# Substitutions at a nanobody interface with a four helix bundle protein

The target is a four helix bundle protein from Verrucomicrobiota: MSHHHFEELEVWKRSCRLSVEVLQLVEGMTLWALRDQIARSCISVPSNIAEGAERETDKEFRRFLNIAKGSAGELRTQLFIGTKAGYFDPEITKKLTTEAKEISNMIQGLSKTLKIPE

The starting binder is a nanobody (VHH): EVQLVESGGGLVQPGRSLTLSCAASGFTFRSSQMTWYRQAPGKQRELVAFIINTTTYEADSVKGRFTISRDNAKNSIYLQMNSLRPEDTALYYCAAFAPIGPGSGRRRKYWGQGTQVTVSS

Modelled complex:
């Protein structure tokens, strides 16, 4: 099924909300390289969902969903690293990484609904 | 020196409201990771709410009844507690994730002394 209205996708809405929360978490960081990597990873999730949904085929949509899922994994890793390095309160990042994992599962589920000829 | 001072606790009847305050000092407040916790007798300390800049979270058990907020001019966070129930009875703690010393990149969680909220007839 090709879905042309990404603003209606729950996974897009939740990944946008998570991105805002993560950006506010990292705003105060002095380690610029990690902050920038986290910012790119969190924004990439909803961005790739939206781009895939705007493509003409379900095959392309699945391809971008896979990229988005990869970015969610990068984000979880980077939040873990920042937490262990002492930049983030572990109880706060536990909520954020749990949400990122749920978003990853939603991406996988959405990807499975796509009918790819072959 | 990091200091967190809670206030506003007390004895209230069920259904009433209270506002808790936590005045903070000794760290950069504006972008800090600030949290309210509570611990009821015989229970583990639990997260009630947190705030990072303008992002807020309230735990499911208090969602819709409790609201966390902050005032950067007063270096304070607040917990507005509405529709209080006996199960909200607990010692409420303010916490901040702040540097362990001037110029340190390392951070730790600092705790206030707690303020008692008792909801009873």
């Amino acid at each position: 099924m090709s879905h042309h209205h990404f603003e209606e996708l729950e996974v897009w809405k939740r990944s946008c909300r998570l991105s805002v929360e993560v950006l506010q978490l990292v705003e105060g960081m002095t380690l610029w390289a990690l902050r920038d990597q986290i910012a790119r990873s969190c924004i990439s999730v909803p961005s790739n969902i939206a781009e895939g949904a705007e493509r003409e085929t379900d095959k392309e949509f699945r391809r971008f969903l896979n990229i988005a899922k990869g970015s969610a994994g990068e984000l979880r890793t980077q939040l873990f690293i920042g937490t262990k390095a002492g930049y983030f309160d572990p109880e706060i990042t536990k909520k954020l990484t749990t949400e990122a994992k749920e978003i990853s599962n939603m991406i996988q589920g959405l990807s499975k609904t796509l009918k790819i000829p072959e | 020196e990091v200091q967190l001072v809670e206030s506003g606790g007390g004895l209230v009847q069920p259904g009433r409201s209270l506002t808790l305050s936590c005045a903070a000092s000794g760290f950069t407040f504006r972008s800090s990771q600030m949290t309210w916790y509570r611990q009821a007798p015989g229970k583990q300390r639990e997260l009630v709410a947190f705030i990072i800049n303008t992002t807020t979270y309230e735990a499911d058990s208090v969602k819709g009844r409790f609201t966390i907020s902050r005032d950067n001019a007063k270096n304070s966070i607040y917990l507005q507690m509405n529709s209080l129930r006996p199960e909200d009875t607990a010692l409420y703690y303010c916490a901040a994730f702040a540097p362990i010393g001037p110029g340190s990149g390392r951070r730790r969680k600092y705790w206030g002394q707690g303020t008692q909220v008792t909801v009873s007839s």

Numbering is sequential along each chain and follows no antibody scheme. The site joins two stretches of the target. One contributes helical E21, Q24, L25 and E27, then loop residues G28 and T30. The other runs from A85 through the G86–D89 loop to helical E91, I92 and K95.

Effects on binding are inferred from computed structures of the complex and their scoring, so neither structures nor outcomes are measured. Each step modifies the running best, and every substitution is in the binder.

## Step 1: I52->V and F97->M

With I52->V in CDR2 and F97->M in CDR3, predicted binding is stronger, and the pair becomes part of the running best. The smaller valine still lies against target L25 and I92. Methionine rests on target D89, where phenylalanine also reached G86 and F88. Binder T35 gains a hydrogen bond to target D89 and binder L47 meets target E91, although binder R30 loses its salt bridge to target E27. The nanobody may settle more favorably, but neither substitution can be credited alone.

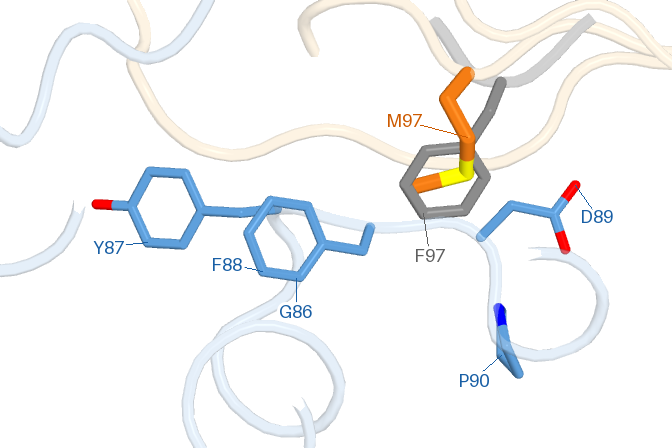
F97->M beside target G86 to P90, with the old side chain gray, the new one orange and target residues blue. Each close-up shows one of several predicted models, with close polar atoms joined by dashes; a bond that most other predictions lack is treated as absent in the text.

## Step 2: M97->N

M97->N scores far below the running best, so methionine stays. Asparagine still touches target D89, and binder R106 meets target A85, but the new contacts of binder T35 and L47 disappear. Position 97 appears to favor a longer, nonpolar side chain.

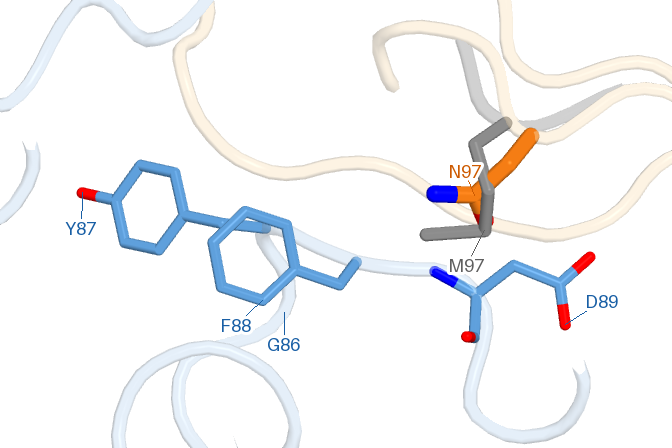
M97->N beside target G86, Y87, F88 and D89.

## Step 3: Q33->F and T35->K

The CDR1 pair Q33->F and T35->K is expected to reduce affinity and is dropped. Phenylalanine keeps contact with target L25 and I92 but cannot make glutamine's hydrogen bonds to the Y87 and D89 backbone. Lysine replaces threonine's hydrogen bond with salt bridges to target D89 and E91, while binder K109 shifts from the first to the second. The added charge pairs apparently do not repay the losses.

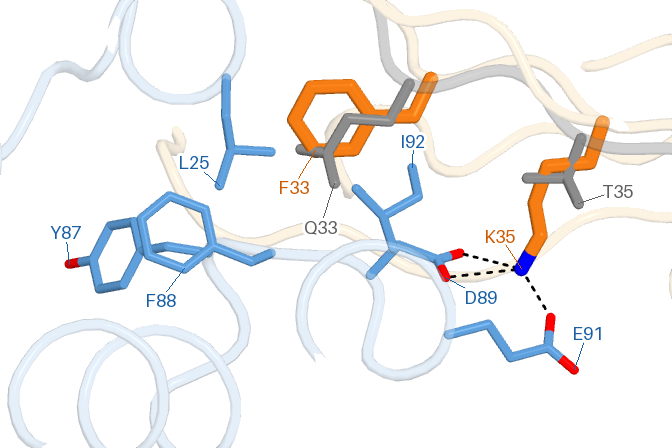
Q33->F and T35->K among target L25, Y87, D89, E91 and I92.

## Step 4: F50->L and V52->I

After F50->L and V52->I in CDR2, the design is less likely to bind, by the model, and is set aside. Both positions keep their partners, and leucine adds target E91. However, framework residues Y37 and L47 leave that glutamate, and binder T54 loses a backbone hydrogen bond to target Q24. This suggests that side-chain shape here affects how neighboring residues sit.

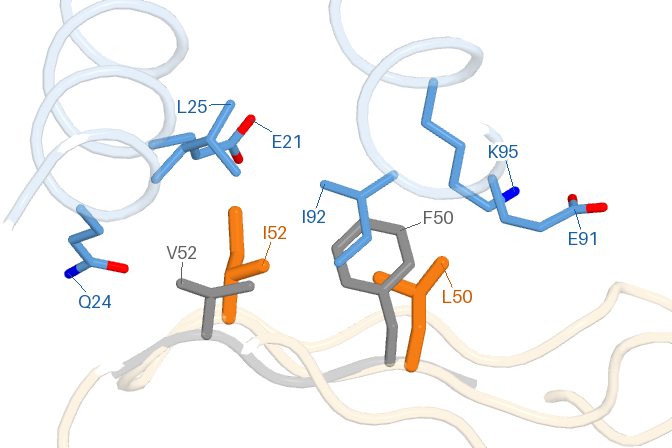
F50->L and V52->I facing target Q24, L25, E91, I92 and K95.

## Step 5: F50->W and V52->S

Predicted binding is far weaker with F50->W and V52->S, and neither is kept. The original residues cover target L25, I92 and K95, whereas the variant cannot be placed reliably. Crowding by tryptophan and loss of valine's nonpolar surface are both plausible causes.

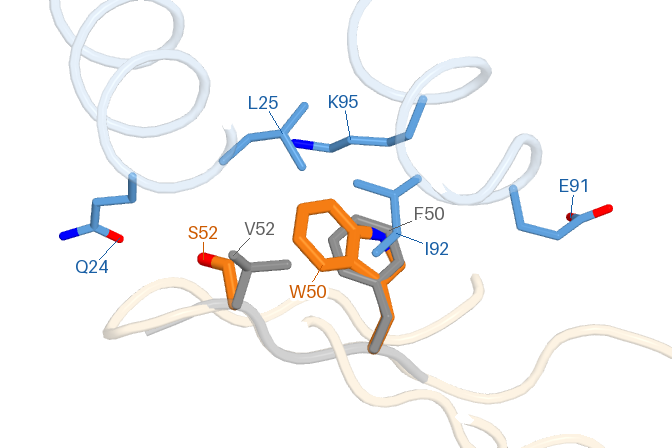
F50->W and V52->S laid onto the earlier design's pose, near target L25, I92 and K95.

## Step 6: F50->H and V52->T

F50->H with V52->T scores far below the running best and is discarded. The model finds no convincing arrangement of the complex. Threonine is about the size of valine and histidine retains a ring, so added polarity against target L25 and I92 is a likelier explanation than bulk.

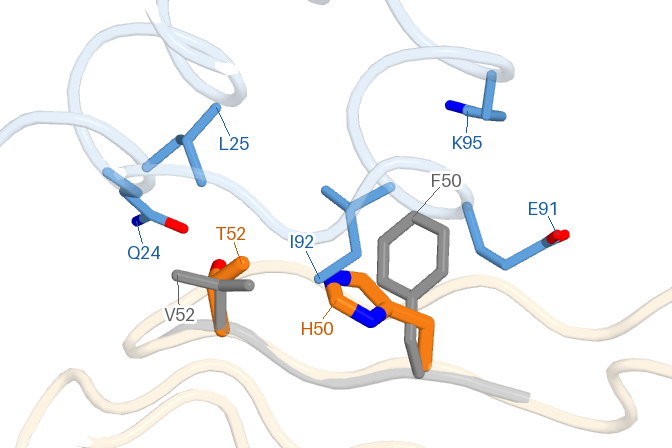
F50->H and V52->T superimposed on the earlier design's pose, near target L25, I92 and K95.

## Step 7: T35->V and R107->K

T35->V in CDR1 and R107->K in CDR3 leave predicted binding about level, and the running best stands. Valine trades the hydrogen bond to target D89 for packing against I92. Lysine only grazes the target, without the main-chain bond that arginine makes to target G86. The gains and losses may cancel.

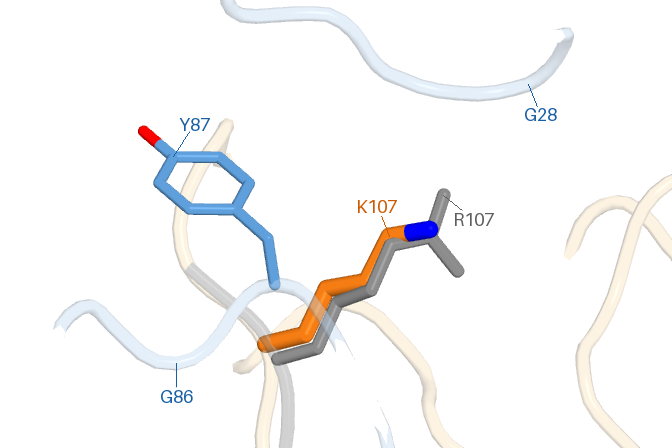
R107->K near target G28, G86 and Y87.

## Step 8: Y57->W and G105->F

Combining Y57->W in CDR2 with G105->F in CDR3 makes little difference to expected affinity, so neither is adopted. Tryptophan lies along target K95 as tyrosine does, and phenylalanine rests on target T30 and Y87, which glycine scarcely reaches. Binder R107 also meets target Y87, but binder T35 loses its hydrogen bond, perhaps offsetting the extra packing.

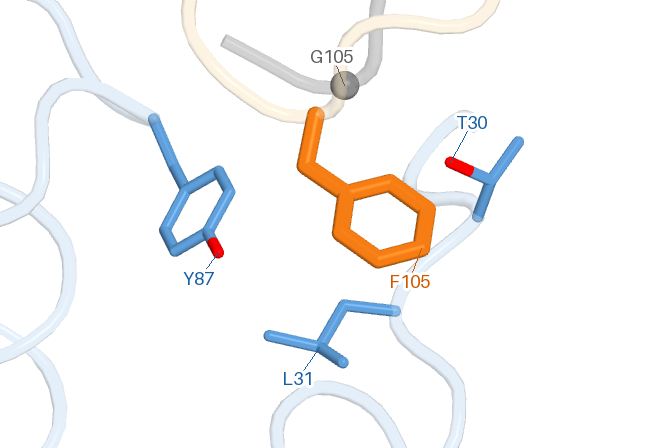
G105->F beside target T30, L31 and Y87.

## Step 9: S31->T and G101->S

S31->T in CDR1 and G101->S in CDR3 are predicted to boost binding, and both are carried forward. Serine 31 only brushes target G28, whereas threonine, with its extra methyl group, sits against E27 and G28. Binder R30 also regains its salt bridge to target E27. Position 101 has no consistent target contact before or after. The contacts therefore point toward position 31, though an effect of S101 on loop shape cannot be excluded.

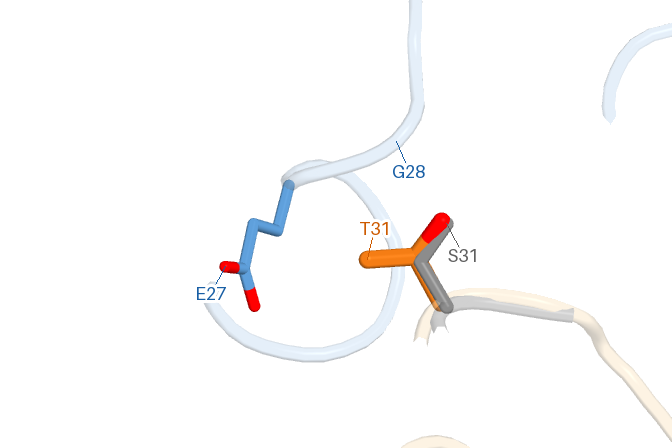
S31->T next to target E27 and G28.

## Step 10: Y57->E and G105->L

Y57->E with G105->L is predicted to diminish binding and is not retained. Glutamate stays against target K95 but loses tyrosine's hydrogen bond and forms no salt bridge. Leucine reaches target T30 and L31, while the main-chain bond from binder R107 to target G86 is lost. Either substitution could be responsible.

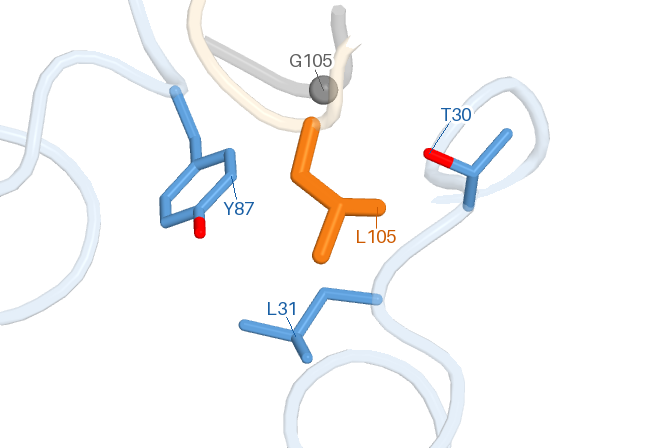
G105->L beside target T30, L31 and Y87.

## Step 11: T54->A and R107->N

The variant carrying T54->A in CDR2 and R107->N scores on a par with the running best and does not replace it. Alanine gives up the hydrogen bond to target Q24, and binder T35 and Y57 lose their hydrogen bonds too. Asparagine preserves the main-chain link to target G86 and adds a bond to the Y87 backbone, which may compensate.

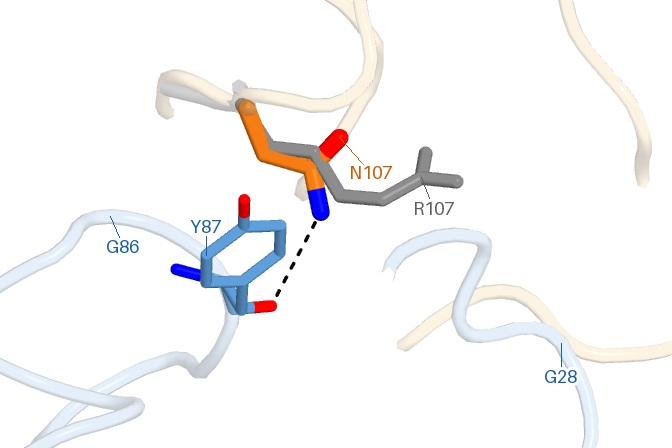
R107->N near target G28, G86 and Y87.

## Step 12: T54->S and T55->S

Predicted binding is essentially unchanged by T54->S and T55->S, and the threonines stay. Both serines maintain the hydrogen bonds to target Q24, and position 55 still touches target E21. The threonine methyl groups thus seem dispensable.

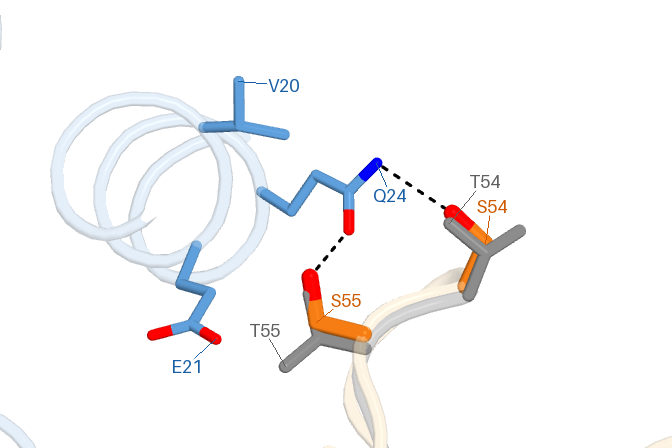
T54->S and T55->S alongside target V20, E21 and Q24.

## Step 13: M97->R and K109->N

With M97->R and K109->N in CDR3, the design is far less likely to bind, by the model, and is rejected. In the running best, methionine lies against target F88 and D89, and lysine pairs with D89. The variant's placement is too uncertain to read contacts from. It may suffer from putting charge at a packing position while removing an established salt bridge.

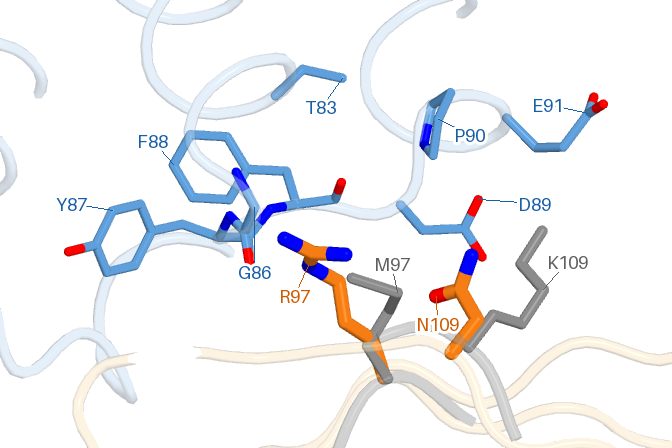
M97->R and K109->N laid onto the earlier design's pose, near target F88, D89 and E91.

## Step 14: R30->K and Y57->D

R30->K in CDR1, together with Y57->D, scores below the running best, which is retained. Lysine fails to keep arginine's salt bridge to target E27. Aspartate exchanges tyrosine's hydrogen bond for a salt bridge with target K95. That pairing apparently cannot cover the losses, perhaps because charged groups are costly to remove from water.

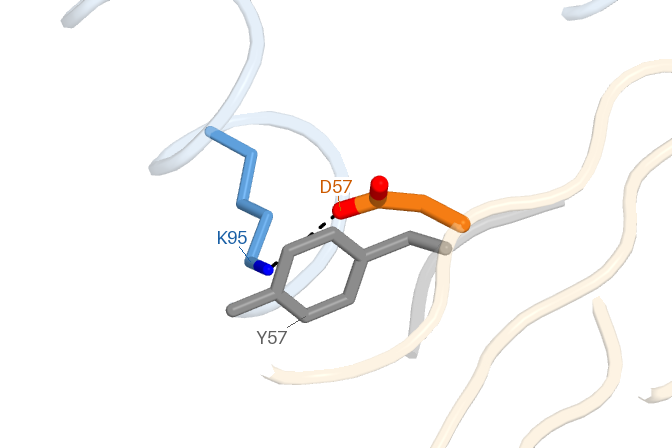
Y57->D beside target K95.

## Step 15: Y57->V and R106->Q

Y57->V and the CDR3 substitution R106->Q are expected to reduce affinity sharply, and both are dropped. They remove a tyrosine that packs and hydrogen-bonds with target K95 and an arginine that bonds to the backbone of target A85. No dependable structure emerges to show which matters more.

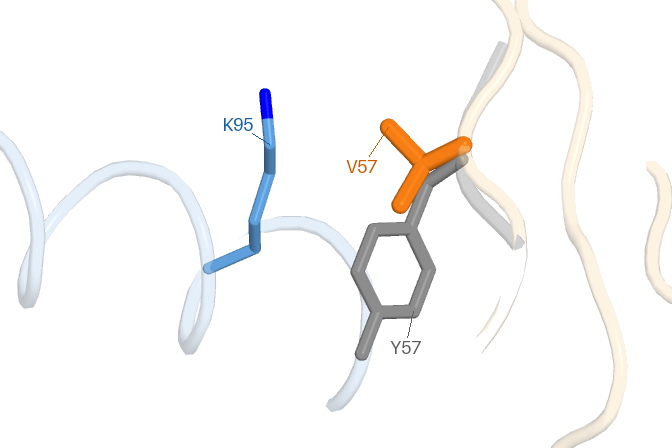
Y57->V beside target K95.

## Step 16: Q33->S and R107->T

Predicted binding is weaker with Q33->S and R107->T, so the running best holds. Glutamine fits against target L25, F88 and I92 while bonding to the Y87 and D89 backbone, but the short serine hardly reaches the surface. Binder T35 also loses its hydrogen bond. Threonine 107 keeps the main-chain link to target G86 and adds another bond there, leaving position 33 as the likelier cause.

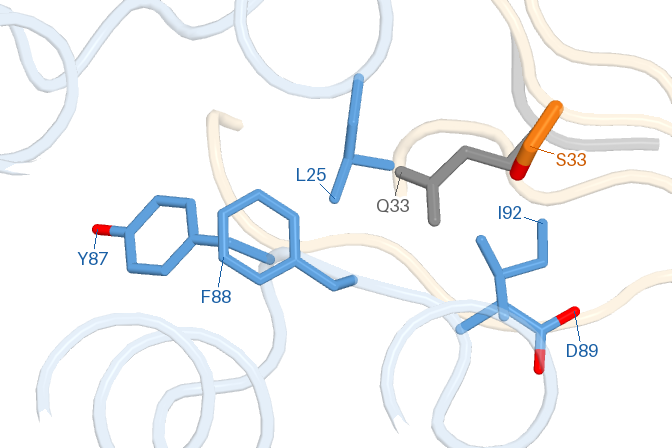
Q33->S among target L25, Y87, F88, D89 and I92.

## Step 17: N53->K

N53->K in CDR2 is expected to enhance affinity and joins the running best. Asparagine touches target Q24 and hydrogen-bonds to E27, whereas lysine lies against both and forms a salt bridge with E27. The gain belongs to this single substitution, probably because its long chain supplies packing as well as a complementary charge.

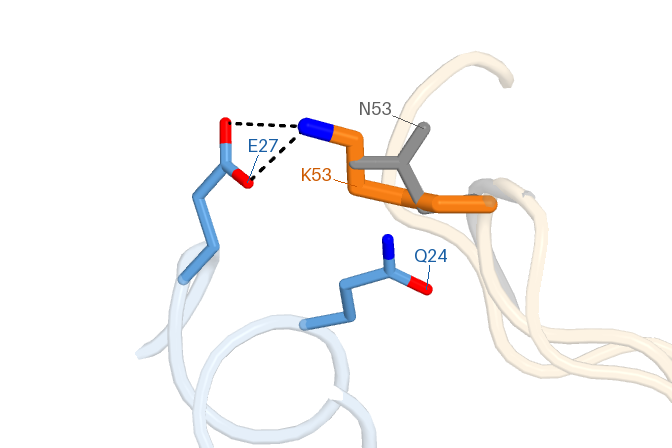
N53->K beside target Q24 and E27.

## Step 18: T35->K and T55->Y

T35->K with T55->Y scores far below the running best and is not taken forward. Lysine again bridges to target D89 and E91, and binder Y37 gains a hydrogen bond to the latter. Tyrosine reaches target L96 but loses threonine's side-chain bond to target Q24. Its bulk may be unfavorable, although lysine 35, present in both this variant and that of step 3, could also contribute.

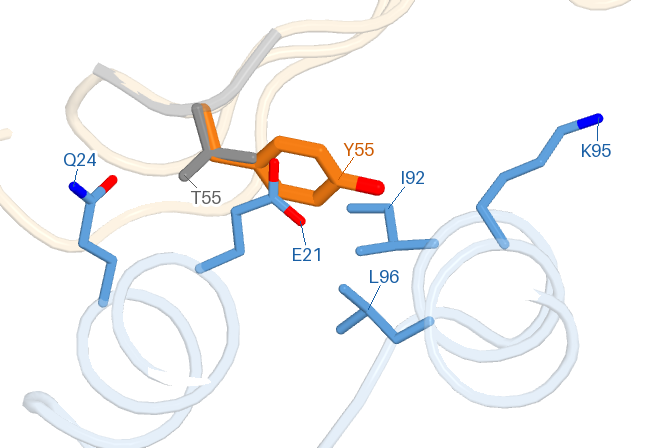
T55->Y among target E21, Q24, I92, K95 and L96.

## The final design

The overall best comes from step 17 and carries S31->T, I52->V, N53->K, F97->M and G101->S. It scores far above the starting nanobody, and its interface is predicted with confidence.

Its sequence is: EVQLVESGGGLVQPGRSLTLSCAASGFTFRTSQMTWYRQAPGKQRELVAFIVKTTTYEADSVKGRFTISRDNAKNSIYLQMNSLRPEDTALYYCAAMAPISPGSGRRRKYWGQGTQVTVSS

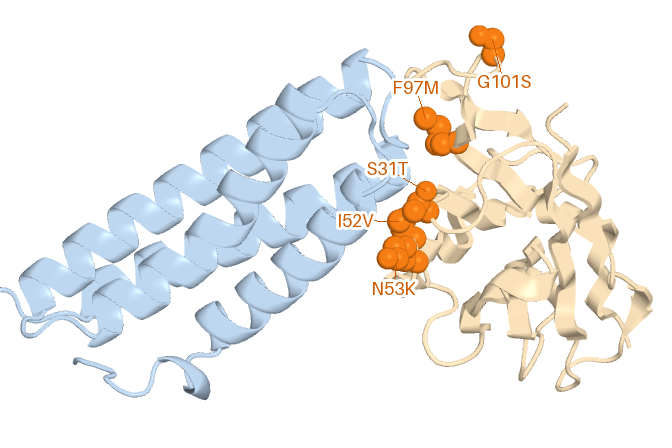
The whole final complex, with the target pale blue, the binder pale orange and side chains that differ from the start as orange spheres.

## What this target wants from a binder

The predictions favor nonpolar cover for target L25 and I92, supplied by binder F50 and V52, and methionine at 97 against target F88 and D89. Glutamine suits position 33, where it both packs and hydrogen-bonds to the target loop's backbone.

Around this core, they favor lysines at 53 and 109, facing target E27 and D89 respectively, and small hydroxyl residues at 54 and 55 beside target Q24. They also favor an aromatic residue at 57 along target K95, a small side chain at 35, and threonine at 31, tested only alongside S101. Position 107 tolerates some variety, and extra bulk at 105 shows no benefit.

Although most evidence comes from paired substitutions, the predictions argue against polar residues at 50, 52 and 97, acidic residues at 57, lysine at 35 and a large ring at 55. An added salt bridge is favored where it preserves the surrounding packing and hydrogen bonds, as at position 53.